The target was a DUF1284 domain-containing protein from a Candidatus Bathyarchaeota archaeon, and the sequence used may represent a single domain of it.

Target sequence: MATLKLTNARRARLKAEVSSLRLRGHHLICLNFLKEAFGPRFTELLEDMRKRALSGEEIEVIEGPDEICYACPFFRAGRCLYEEEVADMDRSALEILGLRVGDKVLMEHVRAVLRQKPEELRDFCSDCEFLSTCQPEVEKFLGT

The binder was a nanobody (VHH) of 112 residues.

Starting sequence: EVQLVESGGGLVQAGGSLRLSCVASGINISGKMMAWYRQPPGNERDWVATIFKDPGVYADSVKGRFTVSRDNAKNTLYLQMNSLEPEDTATYYCWDTRNDIWGQGTLVTVSS

Computed backbone of the complex, before any changes:
């Protein structure tokens, strides 16, 4: 009883300390394709988070800023300078993926959905200011 | 044909100021994400500043000294560089992030 109790409490604390990825809608898509931006510090964060996601770490879909946002140069005073625009991108991404805020998902599932929706993925990226950076990676991903 | 043409580079003493211009043709830069990069001699290009709408955002090495802005009527991007240091010596390029269009660059040399 006491040993099991301590083991469970220790396990719960360790699980909480090994945080799940928490991503807003458009980052579920864009993390796969945006290889670099804003210099090496931000680029290294993207690489590290992409590796965690692709290794099978569970992702919680959230509303509002995530860890990528907190490191982004456009994040100021507790919000994105362009929050309205990126919130629209979040809604579009979640619609494409068939996901809702609060869902738990693996990146492998997100990628499988995107492979089944190539036109929607291309349209999602077509108006983005990072198009030239992401488009080659999107086309490689789609096998084109 | 789409072109970005930088100008305003030159030789300046440490502590001095320069304003770089990037004139765009064939595209409208209003409301678009535009960036400044620099390439120090013998090194790779480093990010300097980006402007989408307002305000601009900056690399740590230039924050507080450099200001990116644009004049939509002139279709021109600017980089105001104050308190220049020898480490700011580089060829400066403007970049249209969406279309992957770079200017030819303008050389800035900061002497001590």
């Amino acid at each position: 009883m006491a040993t099991l109790k301590l083991t469970n409490a220790r396990r719960a604390r360790l699980k909480a300390e090994v945080s799940s990825l928490r991503l807003r809608g458009h980052h579920l898509i864009c993390l796969n394709f945006l290889k670099e931006a804003f210099g090496p510090r931000f680029t290294e964060l993207l690489e590290d988070m992409r590796k965690r996601a692709l290794s099978g770490e569970e992702i919680e879909v959230i509303e509002g800023p995530d860890e990528i946002c907190y490191a982004c140069p456009f994040f100021r005073a507790g919000r994105c300078l362009y929050e309205e625009e990126v919130a629209d991108m979040d809604r579009s991404a979640l619609e494409i993926l068939g996901l809702r805020v609060g869902d738990k998902v693996l990146m492998e599932h997100v990628r499988a959905v995107l492979r089944q929706k190539p036109e929607e993925l291309r349209d999602f990226c077509s108006d983005c200011e990072f198009l030239s950076t992401c488009q080659p990676e999107v086309e490689k991903f789609l096998g084109t | 044909e789409v072109q970005l043409v930088e100008s305003g580079g030159g030789l300046v003493q440490a502590g001095g100021s320069l304003r770089l211009s990037c004139v765009a043709s064939g595209i409208n830069i209003s409301g678009k994400m535009m960036a400044w990069y620099r390439q120090p001699p013998g090194n790779e290009r480093d990010w300097v500043a980006t402007i989408f709408k307002d305000p601009g955002v900056y690399a740590d090495s230039v924050k507080g000294r450099f200001t990116v802005s644009r004049d939509n009527a002139k279709n021109t991007l600017y980089l105001q560089m104050n308190s220049l240091e020898p480490e700011d010596t580089a060829t400066y390029y403007c970049w249209d992030t969406r279309n992957d269009i770079w200017g030819q660059g303008t050389l800035v040399t900061v002497s001590s």

The site lay mostly on loops, with residues numbered sequentially along each chain and not by an antibody scheme. The target offered aromatic and aliphatic surface at Phe38, Pro73, Phe74, Leu81 and Tyr82, an acidic side chain at Glu85, and a partly helical stretch from Ser126 to Thr133 that included the acidic Asp127 and Glu129. The nanobody's CDR2 faced the aromatic surface, while CDR3 lay along that stretch.

Nothing was measured in the laboratory: all structures and effects on binding were computed. Each mutant was made from, and compared with, the best design so far, called the reference.

## Mutant 1: p.Arg98Gly

The CDR3 mutation p.Arg98Gly made the modelled interaction much weaker. The binder's Arg98 had hydrogen-bonded to the backbone of target Ser126 and Cys128, rested against Asp127, Glu129 and Leu131, and formed backbone-to-backbone bonds with Glu129 and Ser132. With glycine, no reliable binding arrangement emerged. Removing the side chain and loosening the backbone probably cost the loop its anchor.

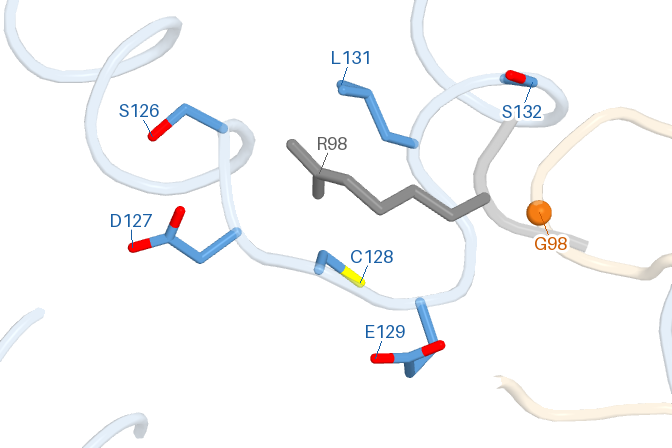
The p.Arg98Gly mutation near target residues Ser126 to Glu129, Leu131 and Ser132, with the old side chain in gray, the new in orange and the target in blue. Dashes in these pictures mark polar contacts in a single prediction; the text goes by what most predictions agree on, which may be fewer bonds.

## Mutant 2: p.Asp54Ser/p.Arg98Tyr

With p.Asp54Ser/p.Arg98Tyr, the modelled interaction weakened. In CDR2, Ser54 gained packing and a backbone hydrogen bond with target Tyr82, which the aspartate had only grazed. Tyr98 still bonded to target Ser126 and Glu129 and touched Cys128 and Leu131, but lost the packing on Asp127 and Glu129 and the bonds to Cys128 and Ser132. These CDR3 losses were the likelier cause, although neither mutation was tested alone.

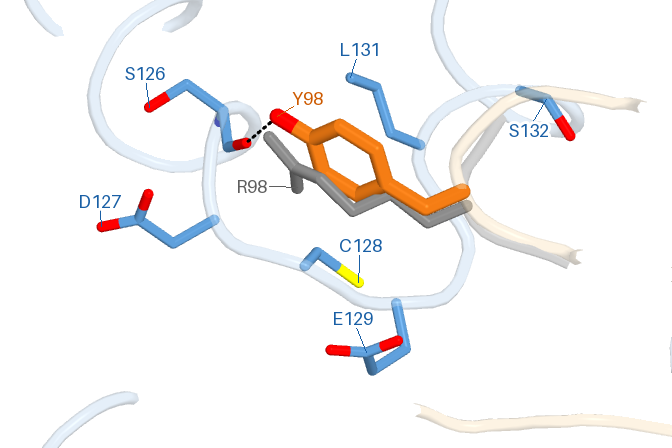
The p.Arg98Tyr mutation with target Ser126 to Glu129, Leu131 and Ser132.

## Mutant 3: p.Phe52Pro

A weaker modelled interaction followed p.Phe52Pro in CDR2. The phenylalanine had lain against target Tyr82 and Glu129. Proline kept Tyr82 and, like the binder's Thr50, picked up Phe74, but it no longer reached Glu129. Its small ring apparently could not replace an aromatic one spanning these parts of the site.

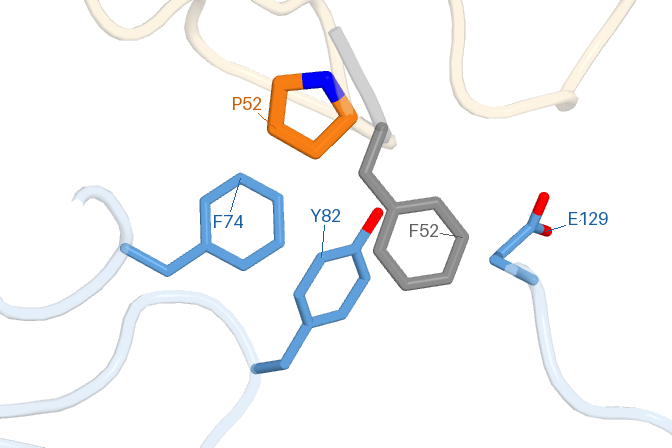
The p.Phe52Pro mutation with target Phe74, Tyr82 and Glu129.

## Mutant 4: p.Asn99Ser

Introducing p.Asn99Ser into CDR3 weakened the modelled interaction. Asparagine and serine alike merely brushed target Ser132, so the contacts did not explain the loss.

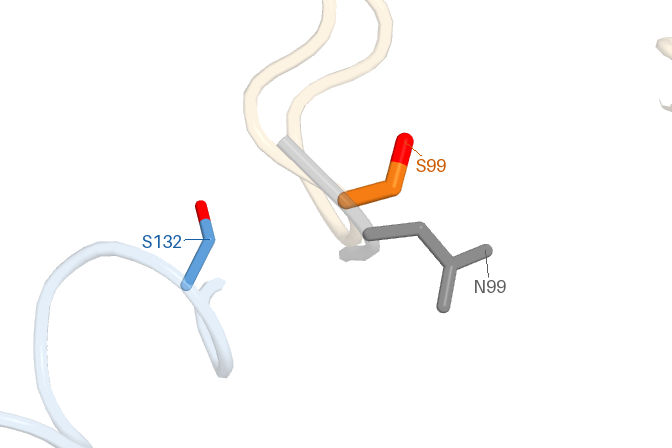
The p.Asn99Ser mutation beside target Ser132.

## Mutant 5: p.Lys32His

The modelled interaction became weaker with p.Lys32His in CDR1. Neither side chain had much contact with target Glu129, but CDR3 was disturbed. The binder's Thr97 lost its bond to the Glu129 backbone, and Arg98 lost its packing on Leu131 and its backbone bond with Ser132. Lys32 may therefore have helped indirectly to position that loop.

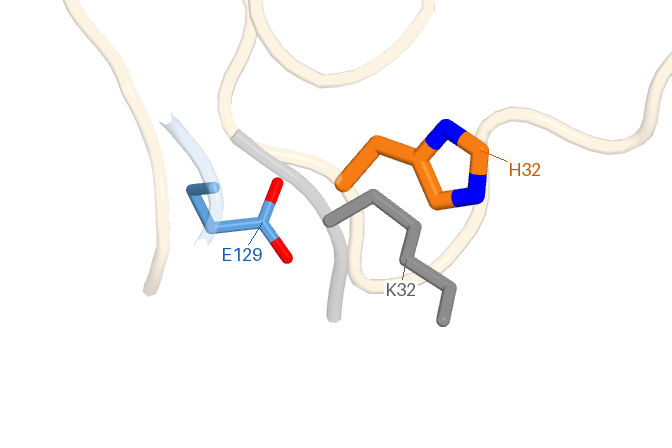
The p.Lys32His mutation beside target Glu129.

## Mutant 6: p.Val57Leu/p.Thr97Val

Together, p.Val57Leu/p.Thr97Val gave a weaker modelled interaction. In CDR2, Leu57 covered target Pro73 and Phe74 as valine had. In CDR3, Val97 lacked the hydroxyl that had bonded to the target's Glu129 backbone; it leaned on Phe130 instead and kept the backbone bond to Ser132. Either the bulkier leucine or the missing hydroxyl could have been responsible.

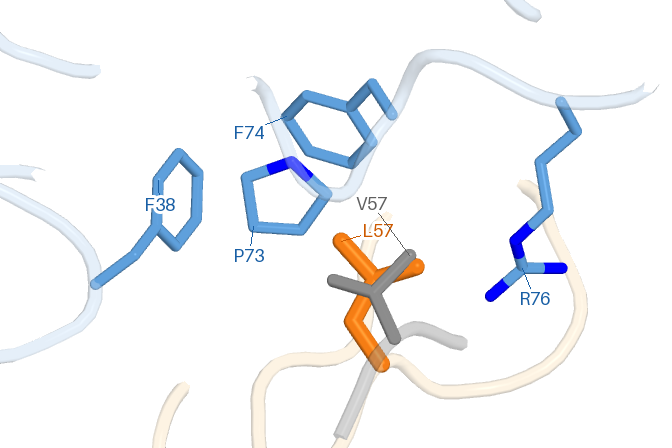
The p.Val57Leu mutation with target Phe38, Pro73, Phe74 and Arg76.

## Mutant 7: p.Asn99Arg

The p.Asn99Arg mutation left the modelled interaction weaker. Despite its length, arginine made no more than the same glancing contact with target Ser132, and the binder's neighboring Arg98 came away from Asp127. Since a smaller and a larger replacement had both fared poorly, Asn99 may have served to shape CDR3.

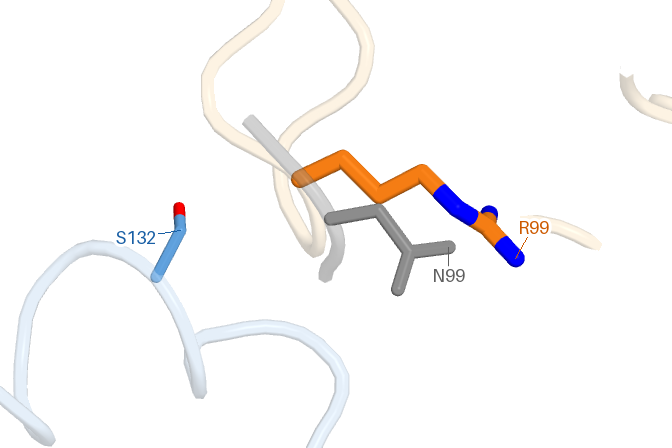
The p.Asn99Arg mutation beside target Ser132.

## Mutant 8: p.Lys53Val

In CDR2, p.Lys53Val weakened the modelled interaction. Valine preserved the packing and backbone hydrogen bond with target Tyr82, but being short and uncharged, it could not continue the lysine's salt bridge to Glu85. That charge pair was probably the useful feature lost.

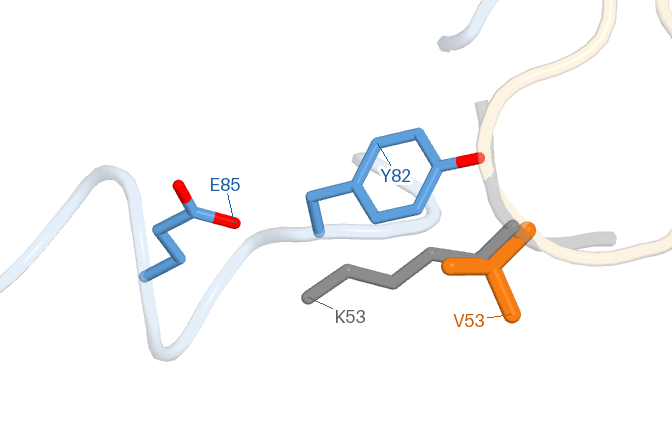
The p.Lys53Val mutation with target Tyr82 and Glu85.

## Mutant 9: p.Thr97Ile

After p.Thr97Ile, the modelled interaction was about as strong as before. Isoleucine exchanged the hydrogen bond to the target's Glu129 backbone for nonpolar contact with Phe130, retaining the backbone bond to Ser132. The binder's Arg98 gained a backbone bond to Ser132 but left Asp127, and Asp100 left Ser132. Gains and losses seemed to cancel, and the starting design remained the reference.

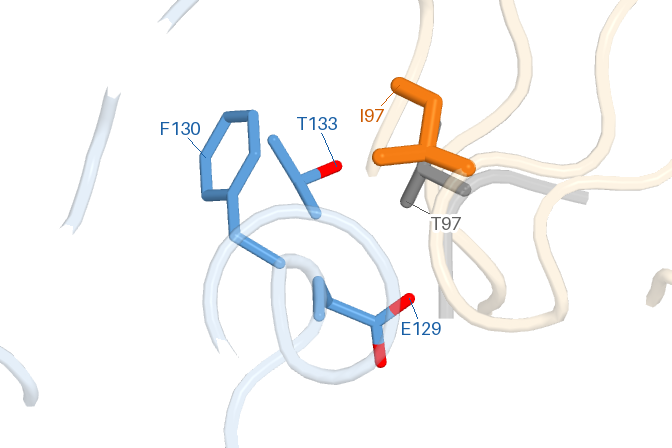
The p.Thr97Ile mutation with target Glu129, Phe130 and Thr133.

## Mutant 10: p.Lys32Ser/p.Arg98Asn

Combining p.Lys32Ser/p.Arg98Asn made the modelled interaction far weaker, and the nanobody could not be placed with confidence. Asparagine lacked the reach and charge of the arginine that had lain along target Asp127, Glu129 and Leu131. The binder's Lys32 had hardly met the target, but it too had been sensitive to replacement, so both mutations may have contributed.

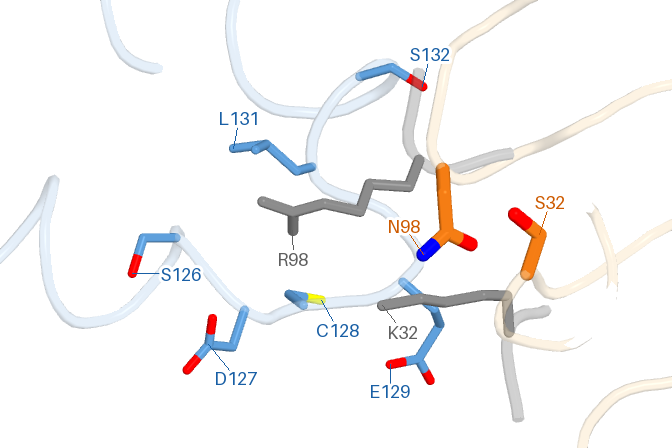
The p.Lys32Ser/p.Arg98Asn mutations with target Ser126 to Glu129, Leu131 and Ser132.

## Mutant 11: p.Met33Arg/p.Val57Leu

The modelled interaction weakened sharply with p.Met33Arg/p.Val57Leu, leaving no dependable model of the complex. Met33 of CDR1 had nestled against target Phe74, Glu129 and Phe130, with a backbone bond to Glu129, while Val57 had covered Pro73 and Phe74. Leu57 had still allowed docking in mutant 6, so suspicion fell on the charged arginine among aromatic rings, though it was not tested alone.

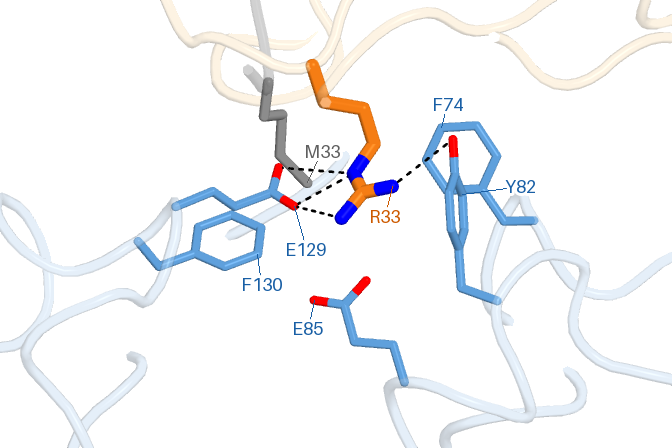
The p.Met33Arg mutation with target Phe74, Tyr82, Glu85, Glu129 and Phe130.

## Mutant 12: p.Arg98Lys/p.Asp100Asn

With p.Arg98Lys/p.Asp100Asn, the modelled interaction grew stronger. Lys98 gave up the arginine's bonds to the target's Ser126 and Cys128 backbone, yet kept the packing on Asp127, Glu129 and Leu131 and the backbone bonds with Glu129 and Ser132. Asn100 touched Ser132 as aspartate had.

No new contact accounted for the gain. Removing a negative charge near an acidic stretch may have helped, but the effects of the mutations could not be separated. Both were carried into the new reference.

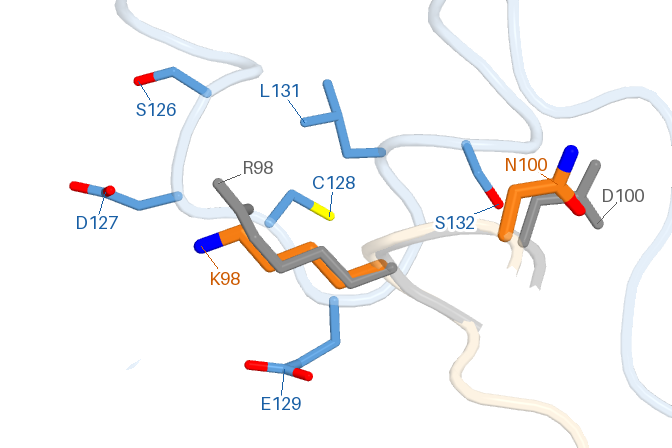
The p.Arg98Lys/p.Asp100Asn mutations with target Ser126 to Glu129, Leu131 and Ser132.

## Mutant 13: p.Phe52Tyr

The p.Phe52Tyr mutation strengthened the modelled interaction. The ring stayed against target Tyr82 and Glu129, and the residue now also touched and hydrogen-bonded to Glu85. Unlike proline, tyrosine preserved the aromatic span, and its hydroxyl presumably supplied a donor for the carboxylate. This mutant became the reference.

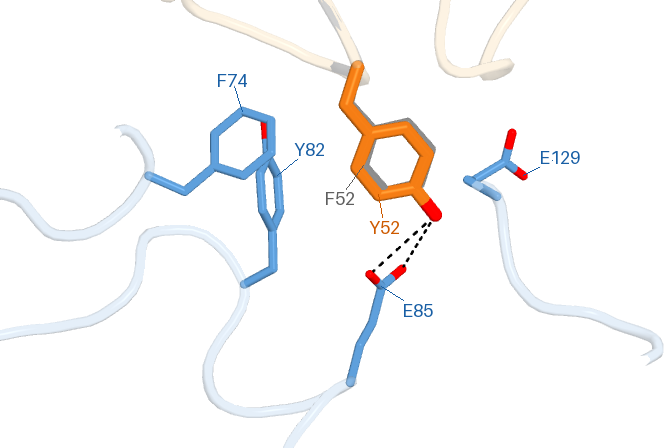
The p.Phe52Tyr mutation with target Phe74, Tyr82, Glu85 and Glu129.

## Mutant 14: p.Met33Leu/p.Lys98Ile

A much weaker modelled interaction resulted from p.Met33Leu/p.Lys98Ile, with no trustworthy docking to inspect. Both mutations put branched side chains in place of flexible, unbranched ones that had lain against target Glu129 and its neighbors, and isoleucine also removed a positive charge. Either could have spoiled the fit.

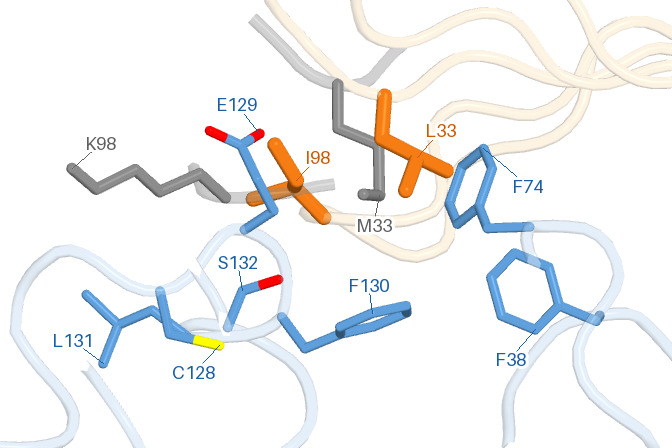
The p.Met33Leu/p.Lys98Ile mutations with target Phe38, Phe74 and Cys128 to Ser132.

## Mutant 15: p.Pro55Val

In CDR2, p.Pro55Val produced a stronger modelled interaction. Proline had touched target Leu81, whereas valine reached Phe74 as well. The binder's Tyr52 also gained Phe74 and took over backbone bonding to Tyr82 from Lys53 and Asp54, while Met33 lost Phe74. Freed from the proline ring, the loop seemed to settle better onto the hydrophobic surface. Val55 was kept in the reference.

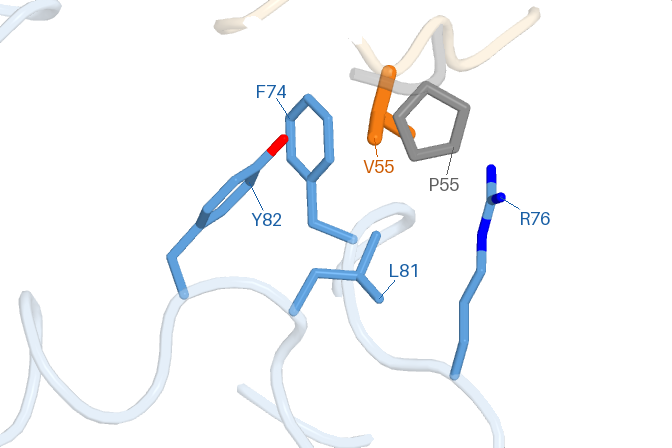
The p.Pro55Val mutation with target Phe74, Arg76, Leu81 and Tyr82.

## Mutant 16: p.Asn100His

The modelled interaction became far weaker with p.Asn100His. Histidine kept the asparagine's contact with target Ser132 and even added a backbone hydrogen bond to it, so the contacts did not explain the result. The larger ring may have suited this part of CDR3 poorly.

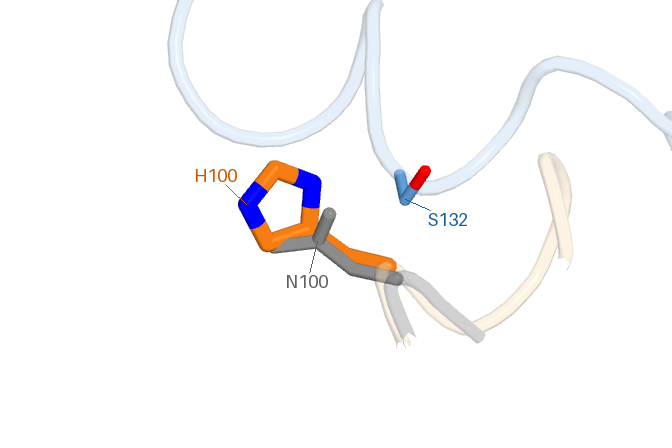
The p.Asn100His mutation beside target Ser132.

## Mutant 17: p.Lys98Leu

On its own, p.Lys98Leu greatly weakened the modelled interaction. Leucine retained target Leu131 and the backbone bond with Glu129, but lost the packing on Asp127 and Glu129 and the bond with Ser132. Farther away, the binder's Gly56 lost its backbone bond to Arg76, Val57 met Phe38, and Lys63 approached the like-charged Arg41. The whole nanobody appeared to shift without a long, basic side chain on the acidic stretch.

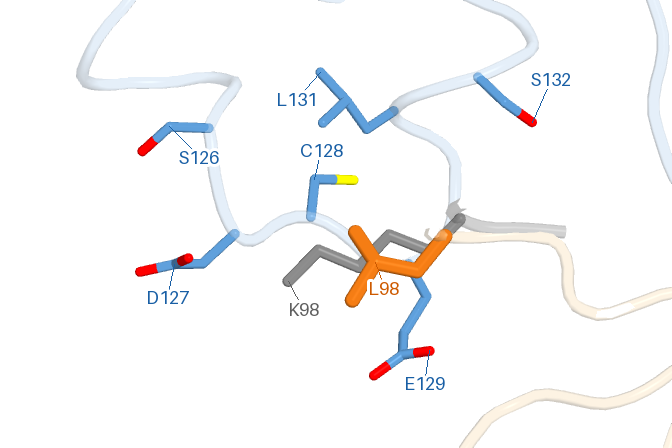
The p.Lys98Leu mutation with target Ser126 to Glu129, Leu131 and Ser132.

## Mutant 18: p.Thr97Val

The p.Thr97Val mutation left the modelled interaction essentially unchanged, and it was not kept. Like isoleucine, valine traded the bond to the target's Glu129 backbone for contact with Phe130 and retained the bond to Ser132. The binder's Lys98 gained a bond to the Ser126 backbone. This neutral result pointed to Leu57 as the liability in mutant 6, although the reference had since changed.

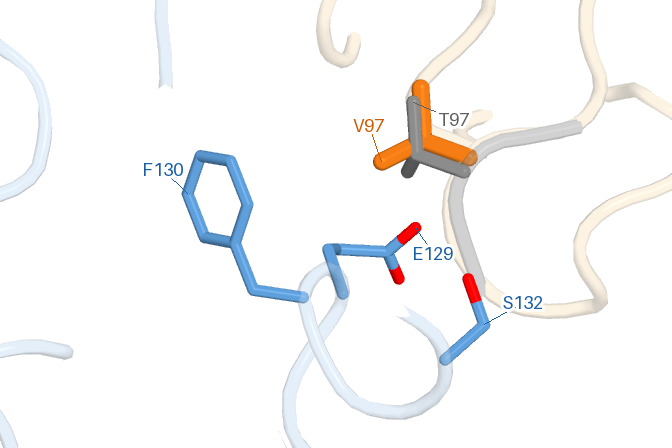
The p.Thr97Val mutation with target Glu129, Phe130 and Ser132.

## The final design

The best design overall was mutant 15, carrying p.Phe52Tyr/p.Pro55Val/p.Arg98Lys/p.Asp100Asn. Its modelled interaction was much stronger than that of the starting nanobody, and its interface was predicted with confidence.

Final sequence: EVQLVESGGGLVQAGGSLRLSCVASGINISGKMMAWYRQPPGNERDWVATIYKDVGVYADSVKGRFTVSRDNAKNTLYLQMNSLEPEDTATYYCWDTKNNIWGQGTLVTVSS

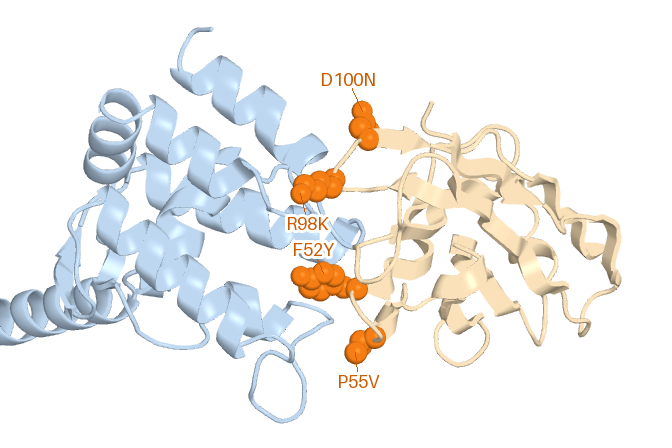
The whole final complex, with the target in pale blue, the binder in pale orange and the side chains that differ from the start as orange spheres.

Along the target's Asp127 to Ser132 stretch, the predictions favored a long, positively charged side chain at binder position 98, accompanied by backbone pairing with Glu129 and Ser132. Lysine or arginine served, and every mutant with another residue there fared worse. Position 97 accepted threonine, valine or isoleucine. Asparagine was the preferred choice at 99 and, in combination with Lys98, at 100. Met33 lay against target Glu129 and Phe130 and was best left alone, though it was only ever replaced in double mutants.

In CDR2, the predictions favored an aromatic hydrogen-bond donor at 52 and a lysine at 53, both engaging target Tyr82 and Glu85. They also favored compact nonpolar valines at 55 and 57 over target Pro73, Phe74 and Leu81. The binder's Trp47 and Thr50 on Phe38, Gly56 bonded to Arg76, and Asp60 in a salt bridge with Arg41 completed the interface, but were never varied.

The changes to avoid, by these predictions, were short or uncharged residues at 98, proline at 52, loss of the charge at 53, histidine at 100, and replacement of Lys32 or Asn99, which mattered despite scarcely touching the target.